Target, a PadR N-terminal domain-containing transcription regulator from Actinomycetes: MQPDYPLLGLLARKPASGYDIGKWLRSDGRFLGRRPSMTPIYRALGELLRRGWVTCTLDQRDAAPDAKVYRLTPAGRQALLEWAASPYEPAERPMAPDFTVRLQFAGQLGPTYALEIVRTELAFRQQQRAEESTALASEDADPVPEIDSQWLQFIDATAKDRGWQSTSWFIGWLETTERQLERIVRAENPHSQVGAVTA

Starting binder, an 81-residue minibinder: GMSKEEIGVLLTSIDYDFVKAEKDPEFLEDFKDSAKEFMEEVGVDIDVDDVDLEELKEKVKKKLEELKEELKKEQEEEEKQ

Here is the predicted structure of the unmutated complex.
């Protein structure tokens, strides 16, 4: 079972209970997909405990039973850093949550991490766009009688255009974001800017 | 199967997160769904909508304690070999 690096990234922001994690997944974490079930959250926390990457303590704030709050150990922080330093591999589908997960939970570690993630995604989408421009036309269809062939071609083209427009917007956003992150990185590392220009 | 860490997290959620969740209807529905999934996995058919919430909590806790005890016995037998 692969480690739940998004969960490590979330706990790196603030220690949290299982309730807090579930609440986040129903709100800001919606992009991860389906409405979260608490069972996968508790299984992921159990695995992180088994690895020694998180620990839990009681938070005595209420008259009712105290909340059990999970937090990263030094090993958990190191695991998150190693994941963030590992090569980011974009998903085939631009709408997959992979980019947002990586940007939020690895990119939060610093602007250099964020810049690398954005650059990698941008290069991947630009290459994917170039490959689509040279692709051969789709093969002949053999539709059931209820589908008119000319109408099928129109609907297929219409759906592909929607995808094309969505990707075009995303590439534009990535380009703008890259420029913003480059400025941030330069402002934080002036000596790197001098070295990078001469290389 | 469940690990002892997973069992511990589930027992913790029943004792600690549940109290916080009683006032959050969305989380309470998620808890009921999770409890139904767990009880079905352990071979108990339960209508979570027809049982008292405290009774559901106690049924789940009882089953988790049984699993915990089974895991402990398995570990003790492995140590004797």
């Amino acid at each position: 079972m692969q480690p739940d690096y998004p969960l490590l990234g979330l706990l790196a922001r603030k220690p949290a209970s299982g309730y807090d994690i579930g609440k986040w997944l129903r709100s800001d974490g919606r992009f991860l997909g389906r409405r979260p079930s608490m069972t996968p959250i508790y299984r992921a926390l159990g695995e992180l405990l088994r690895r020694g990457w998180v620990t839990c303590t009681l938070d005595q704030r209420d008259a009712a039973p105290d909340a059990k709050v999970y937090r990263l150990t030094p090993a958990g922080r190191q695991a998150l850093l190693e994941w963030a330093a590992s090569p980011y591999e974009p998903a085939e589908r631009p709408m997959a949550p992979d980019f947002t997960v990586r940007l939020q939970f690895a990119g939060q570690l610093g602007p250099t991490y964020a810049l690398e993630i954005v650059r990698t995604e941008l290069a991947f989408r630009q290459q994917q766009r170039a490959e689509e421009s040279t692709a051969l036309a789709s093969e002949d269809a053999d539709p059931v009688p209820e589908i008119d062939s000319q109408w099928l071609q129109f609907i297929d083209a219409t759906a592909k255009d929607r995808g094309w427009q969505s990707t075009s917007w995303f590439i534009g956003w990535l380009e703008t974001t890259e420029r913003q992150l480059e400025r941030i990185v330069r402002a934080e590392n002036p000596h790197s800017q001098v070295g990078a220009v001469t290389a | 199967g469940m690990s002892k860490e997973e069992i511990g997290v589930l027992l913790t959620s029943i004792d600690y997160d549940f109290v916080k969740a009683e006032k959050d209807p969305e989380f309470l529905e998620d808890f009921k769904d999770s409890a139904k999934e767990f009880m079905e996995e352990v071979g108990v058919d339960i209508d979570v909508d027809d049982v008292d919430l405290e009774e559901l909590k106690e049924k789940v806790k009882k089953k988790l304690e049984e699993l915990k005890e089974e895991l402990k016995k398995e570990q003790e037998e492995e140590e004797k070999q």

The site is built around a target helix carrying M38, T39, Y42, R43, G46 and R50. Nearby lie helical Y19 and R26, the loop residues P36 and S37, and the strand residues K68 and Y70. The binder meets this surface mainly with its first two helices. Nothing here has been assayed: all structures and effects on binding are a model's predictions.

## Design 1

The predicted effect of E5->N is negative. In the binder's first helix, E5 rests against target G46 and R50; with asparagine there, the complex cannot be modelled reliably. The amide is shorter and uncharged, so a lost attraction to R50 is a plausible cause. The starting binder remains the running best.

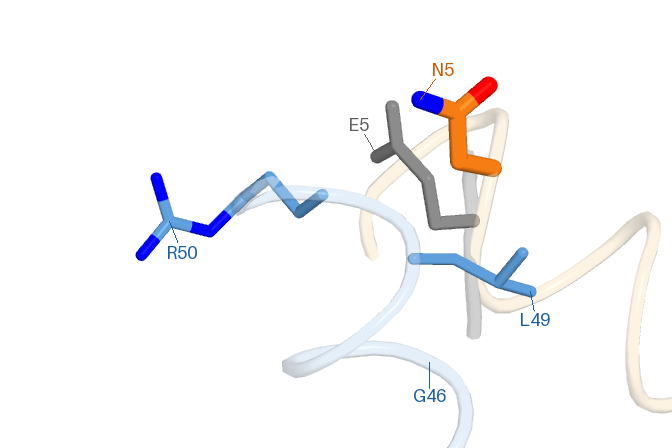
E5->N is laid onto the earlier pose beside target G46, L49 and R50, with the old side chain gray, the new one orange and target residues blue. These views use one predicted model apiece and draw its polar contacts as dashes; the description keeps to bonds found in a majority of the models.

## Design 2

M2->F and S13->N together have a positive predicted effect. In the binder's N-terminal loop, M2 has no lasting contact, whereas F2 lies against target T39 and R43, and the backbone of binder G1 now hydrogen-bonds to R43. In the first helix, N13 keeps serine's contact with target Y42 and reaches far enough to hydrogen-bond to Y70. Binder D17 and D24 lose some contact with target Y19. Either substitution could account for the gain, and both enter the running best.

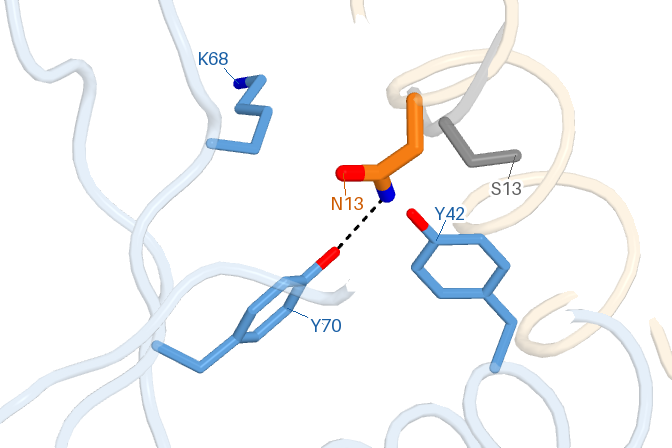
S13->N is shown with target Y42, K68 and Y70.

## Design 3

D17->L has a strongly negative predicted effect. Binder D17, in the first helix, touches target Y42 and hydrogen-bonds to it. Leucine is similar in size but cannot make that bond, and the variant has no dependable placement on the target. The position appears to need a polar partner for the tyrosine hydroxyl, so D17 stays.

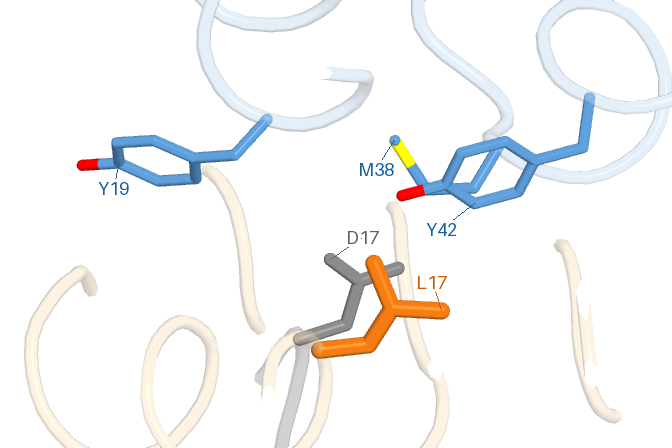
D17->L is laid onto the earlier pose near target Y19, M38 and Y42.

## Design 4

For E5->R with E26->R, the predicted effect is strongly negative. Binder E5 sits by target R50, and binder E26, in the second helix, forms a salt bridge with target R26. Both substitutions put a positive charge where an acid faced an arginine, and the binding mode becomes uncertain. Repulsion is a likely reason, though the cost cannot be divided between them. Neither is kept.

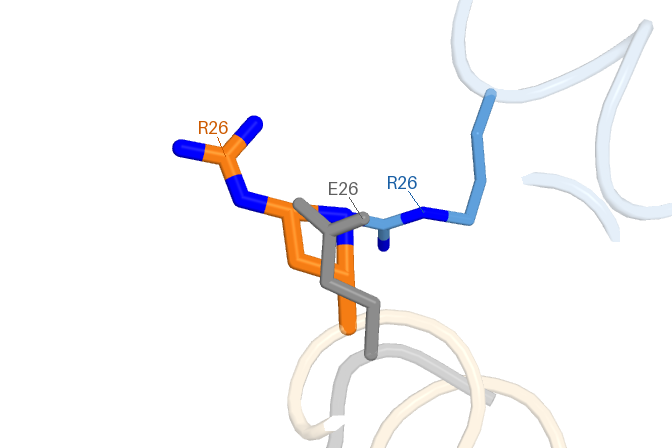
Binder E26->R is shown with target R26.

## Design 5

E41->K is predicted to be about neutral. Binder E41, in the second helix, gives up its salt bridge with target R43, and the lysine puts a like charge close to that arginine. Binder G1 and F2 also lose R43 and Y16 loses target P65, while D24 regains contact with target Y19. The contacts do not explain why this costs so little, but the salt bridge seems dispensable. The running best is unchanged.

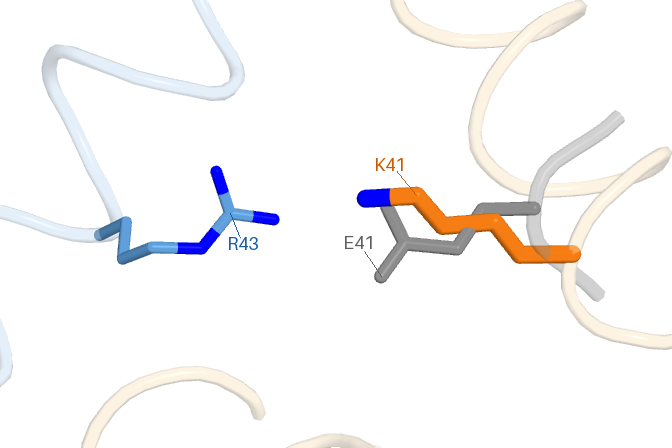
E41->K is shown with target R43.

## Design 6

Combining E6->N and F27->Y gives a strongly negative predicted effect. Binder E6, in the first helix, lies along target R43 and forms a salt bridge with it, which asparagine cannot do. Binder F27, in the second helix, nestles against target Y19 and M38, where an added hydroxyl might lack room or a partner. The variant has no trustworthy pose, and either change could be responsible. Both are dropped.

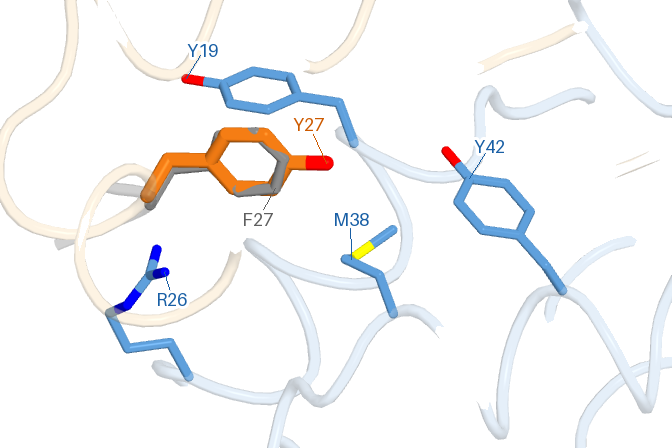
F27->Y is shown among target Y19, R26, M38 and Y42.

## Design 7

The pair D15->N and E26->R has a predicted effect that is strongly negative. Binder D15, in the first helix, only grazes target P65, while binder E26 is paired with target R26. Again the model cannot settle on a complex. Arginine facing arginine, shared with design 4, is the likelier cause, although E26->R is not tested alone. The running best stands.

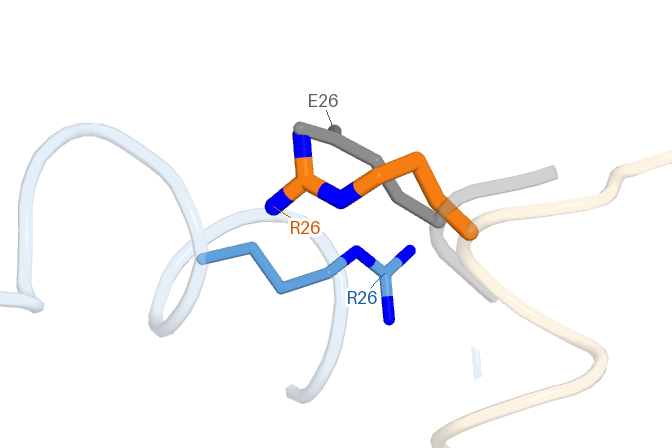
Binder E26->R is shown with target R26.

## Design 8

D17->Y plus E37->G is strongly negative in predicted effect. Tyrosine puts a bulky ring where the compact binder D17 hydrogen-bonds to target Y42. Glycine removes the side chain with which binder E37 hydrogen-bonds to target S37, and may loosen the second helix. No reliable pose emerges. The result agrees with design 3 on position 17, but the glycine could contribute, and neither substitution goes forward.

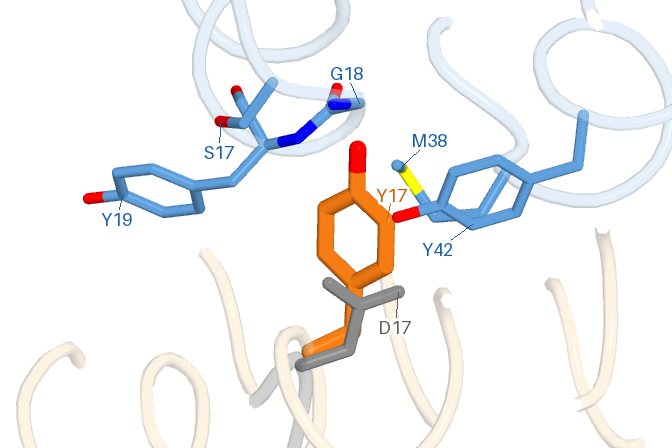
D17->Y is laid onto the earlier pose among target S17, G18, Y19, M38 and Y42.

## Design 9

With F2->L and S34->H, the predicted effect is negative. Binder L2 does not hold the phenylalanine's contacts with target T39 and R43, and the bond from binder G1 to R43 disappears. In the second helix, H34 touches target M38 and T39 and hydrogen-bonds to T39, but loses serine's bonds to target S37 and the M38 backbone. Binder D17 and D30 gain contact with M38, and binder E37 bonds to T39. These additions apparently fail to offset what is lost at one or both positions, so F2 and S34 stay.

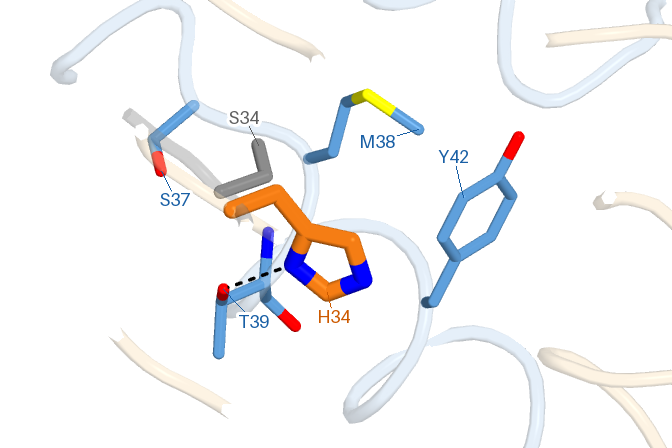
S34->H is shown with target S37, M38, T39 and Y42.

## Design 10

E5->D and D30->H leave predicted binding about the same. Binder D5 still touches target G46 and R50 and, unlike the asparagine of design 1, keeps the negative charge. In the second helix, H30 trades aspartate's salt bridge with target R26 for a hydrogen bond and close contact, and also bonds to the backbone of target P36. Binder E26 loses its own pairing with R26. This suggests that R26 accepts uncharged neighbours, although opposing effects could be cancelling. The running best is retained.

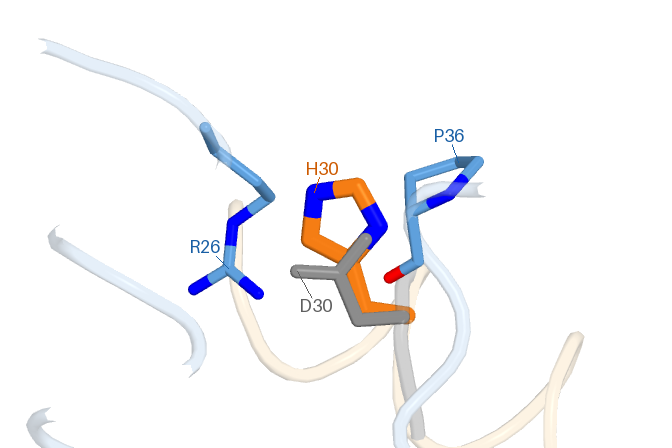
D30->H is shown with target R26 and P36.

## Design 11

The predicted effect of E41->P is strongly negative. The salt bridge from binder E41 to target R43 is removed, and the binder's placement becomes unreliable. Lysine also removes that bridge at little predicted cost, so the backbone is the more likely problem. Proline lacks an amide hydrogen and can distort the second helix. E41 stays.

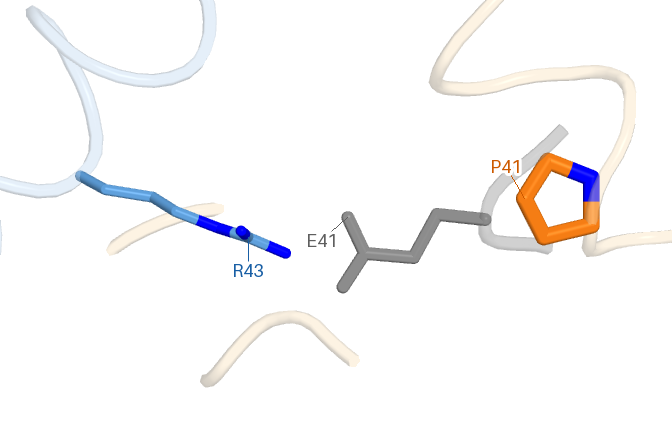
E41->P is shown with target R43.

## Design 12

L10->F with T12->D has a strongly positive predicted effect. Both lie in the binder's first helix. L10 touches only target Y42, while the broader ring of F10 spans T39, Y42 and R43. D12 keeps threonine's contact with target K68 and adds a salt bridge to it. Binder D30 also settles against target R26. Wider nonpolar coverage and a complementary charge are both plausible contributors, and their shares are unknown. This design becomes the running best.

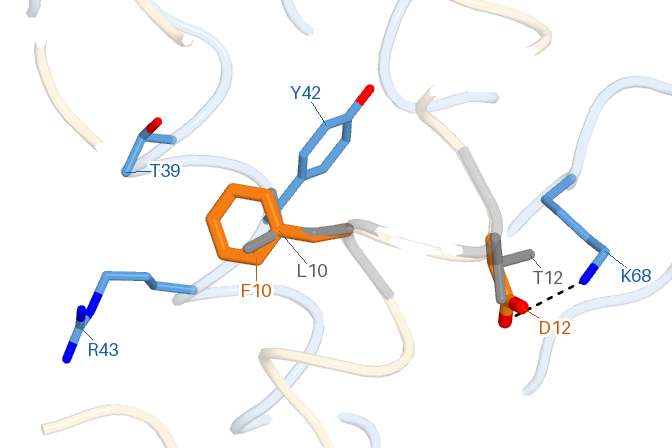
L10->F and T12->D are shown with target T39, Y42, R43 and K68.

## Design 13

D30->I brings a positive predicted effect. Binder I30 keeps the contacts with target R26 and P36 and adds M38. The salt bridge to R26 is lost, as is a hydrogen bond from binder D24 to target Y19. Proline, methionine and the arginine's carbon chain offer a largely nonpolar surface, and covering it appears to be worth more than the charge pair. That also fits design 10, where histidine does not reach M38 and the design makes no gain. I30 joins the running best.

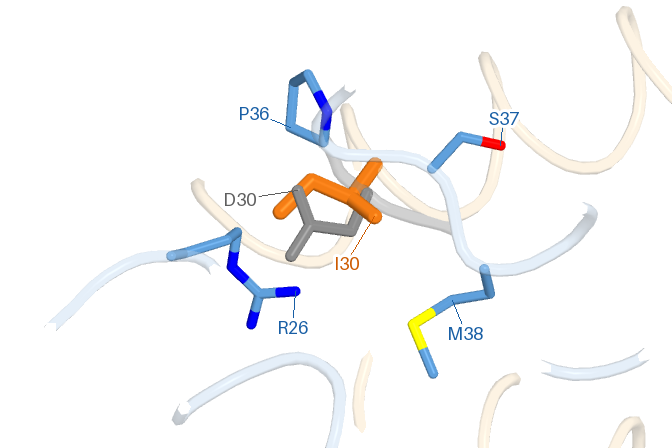
D30->I is shown with target R26, P36, S37 and M38.

## Design 14

For N13->D and F27->G, the predicted effect is strongly negative. Binder D13 preserves the contact with target Y42 and the hydrogen bond to Y70. Binder G27, with no side chain, leaves target Y19 and M38. Binder I30 also loses M38, F10 loses target R43, and E5 loses target L49. The missing ring, perhaps with a more flexible helix, is the likelier cause, though the new charge at position 13 cannot be excluded. Neither substitution is kept.

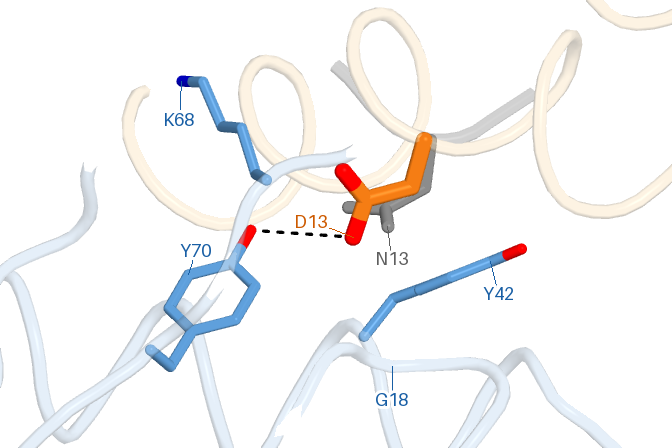
N13->D is shown with target G18, Y42, K68 and Y70.

## Design 15

D17->W gives a strongly negative predicted effect. Binder W17 touches target Y19, G22 and M38 but loses the hydrogen bond to Y42. Binder F27 and I30 both lose M38; F27 now meets target K23, and binder E26 regains its salt bridge with target R26. The large ring seems to displace useful neighbours. As with leucine and tyrosine, the loss of a small acidic partner for Y42 offers a common explanation. D17 stays.

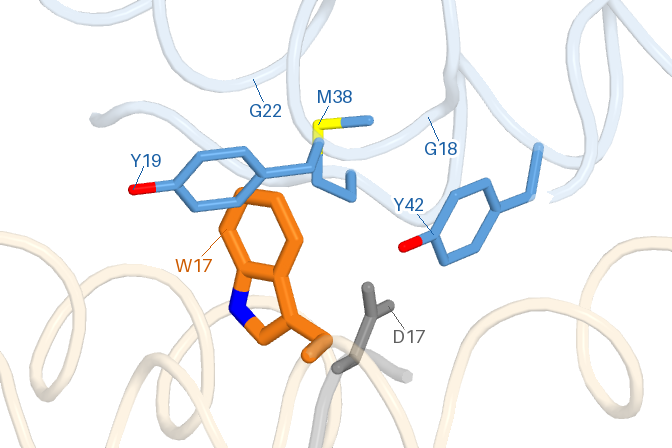
D17->W is shown among target G18, Y19, G22, M38 and Y42.

## Design 16

Together, E5->D and S34->V have a strongly negative predicted effect. The shorter binder D5 keeps target G46 and R50 but no longer reaches L49. Binder V34 still touches target M38, yet the hydrogen bonds to the M38 backbone and to T39 are gone. Binder F27 loses M38, while binder E26 pairs with target R26 again. Because E5->D appears tolerated in design 10, suspicion falls on the branched, nonpolar valine, though it is not isolated. The running best is unchanged.

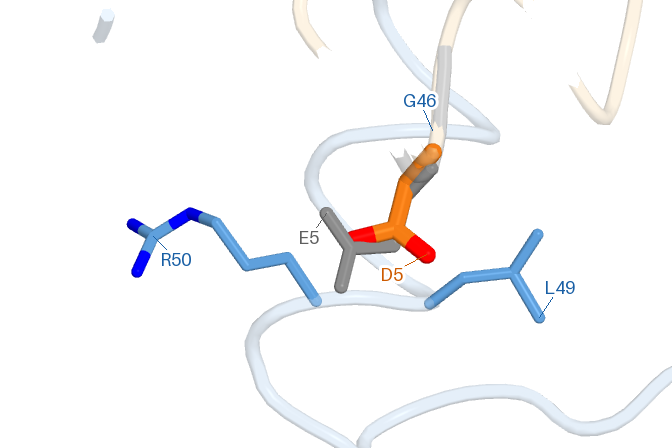
E5->D is shown with target G46, L49 and R50.

## What the predictions favor

The overall best is design 13, carrying M2->F, L10->F, T12->D, S13->N and D30->I. Its modelled interface is confident, and its predicted binding is far better than that of the start.

Final binder: GFSKEEIGVFLDNIDYDFVKAEKDPEFLEIFKDSAKEFMEEVGVDIDVDDVDLEELKEKVKKKLEELKEELKKEQEEEEKQ

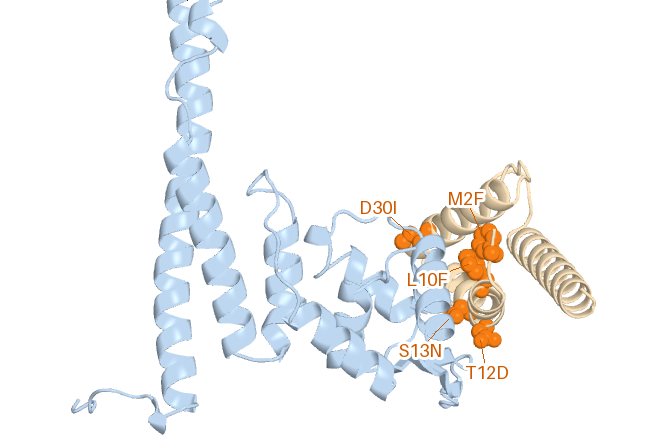
The whole final complex is shown with the target pale blue, the binder pale orange and side chains that differ from the start as orange spheres.

The predictions favor nonpolar coverage in two places: binder F10 over target T39, Y42 and R43, with F2 also against R43, and binder F27 and I30 around target M38. Between them they favor compact hydrogen-bonding side chains, with binder D17 at target Y42, N13 at Y70 and S34 at the M38 backbone. Acids suit the target's basic residues, with binder E5 near R50, E6 at R43 and D12 at K68, but the salt bridges from binder positions 30 and 41 appear expendable. Support is most direct for E5, D17 and I30, since most other preferences come from paired substitutions.

The predictions argue against nonpolar or bulky residues at binder position 17, a neutral amide at 5 and proline at 41. With less certainty, they also disfavor arginine at binder positions 5 and 26, replacing F27 or S34, and glycine within the second helix.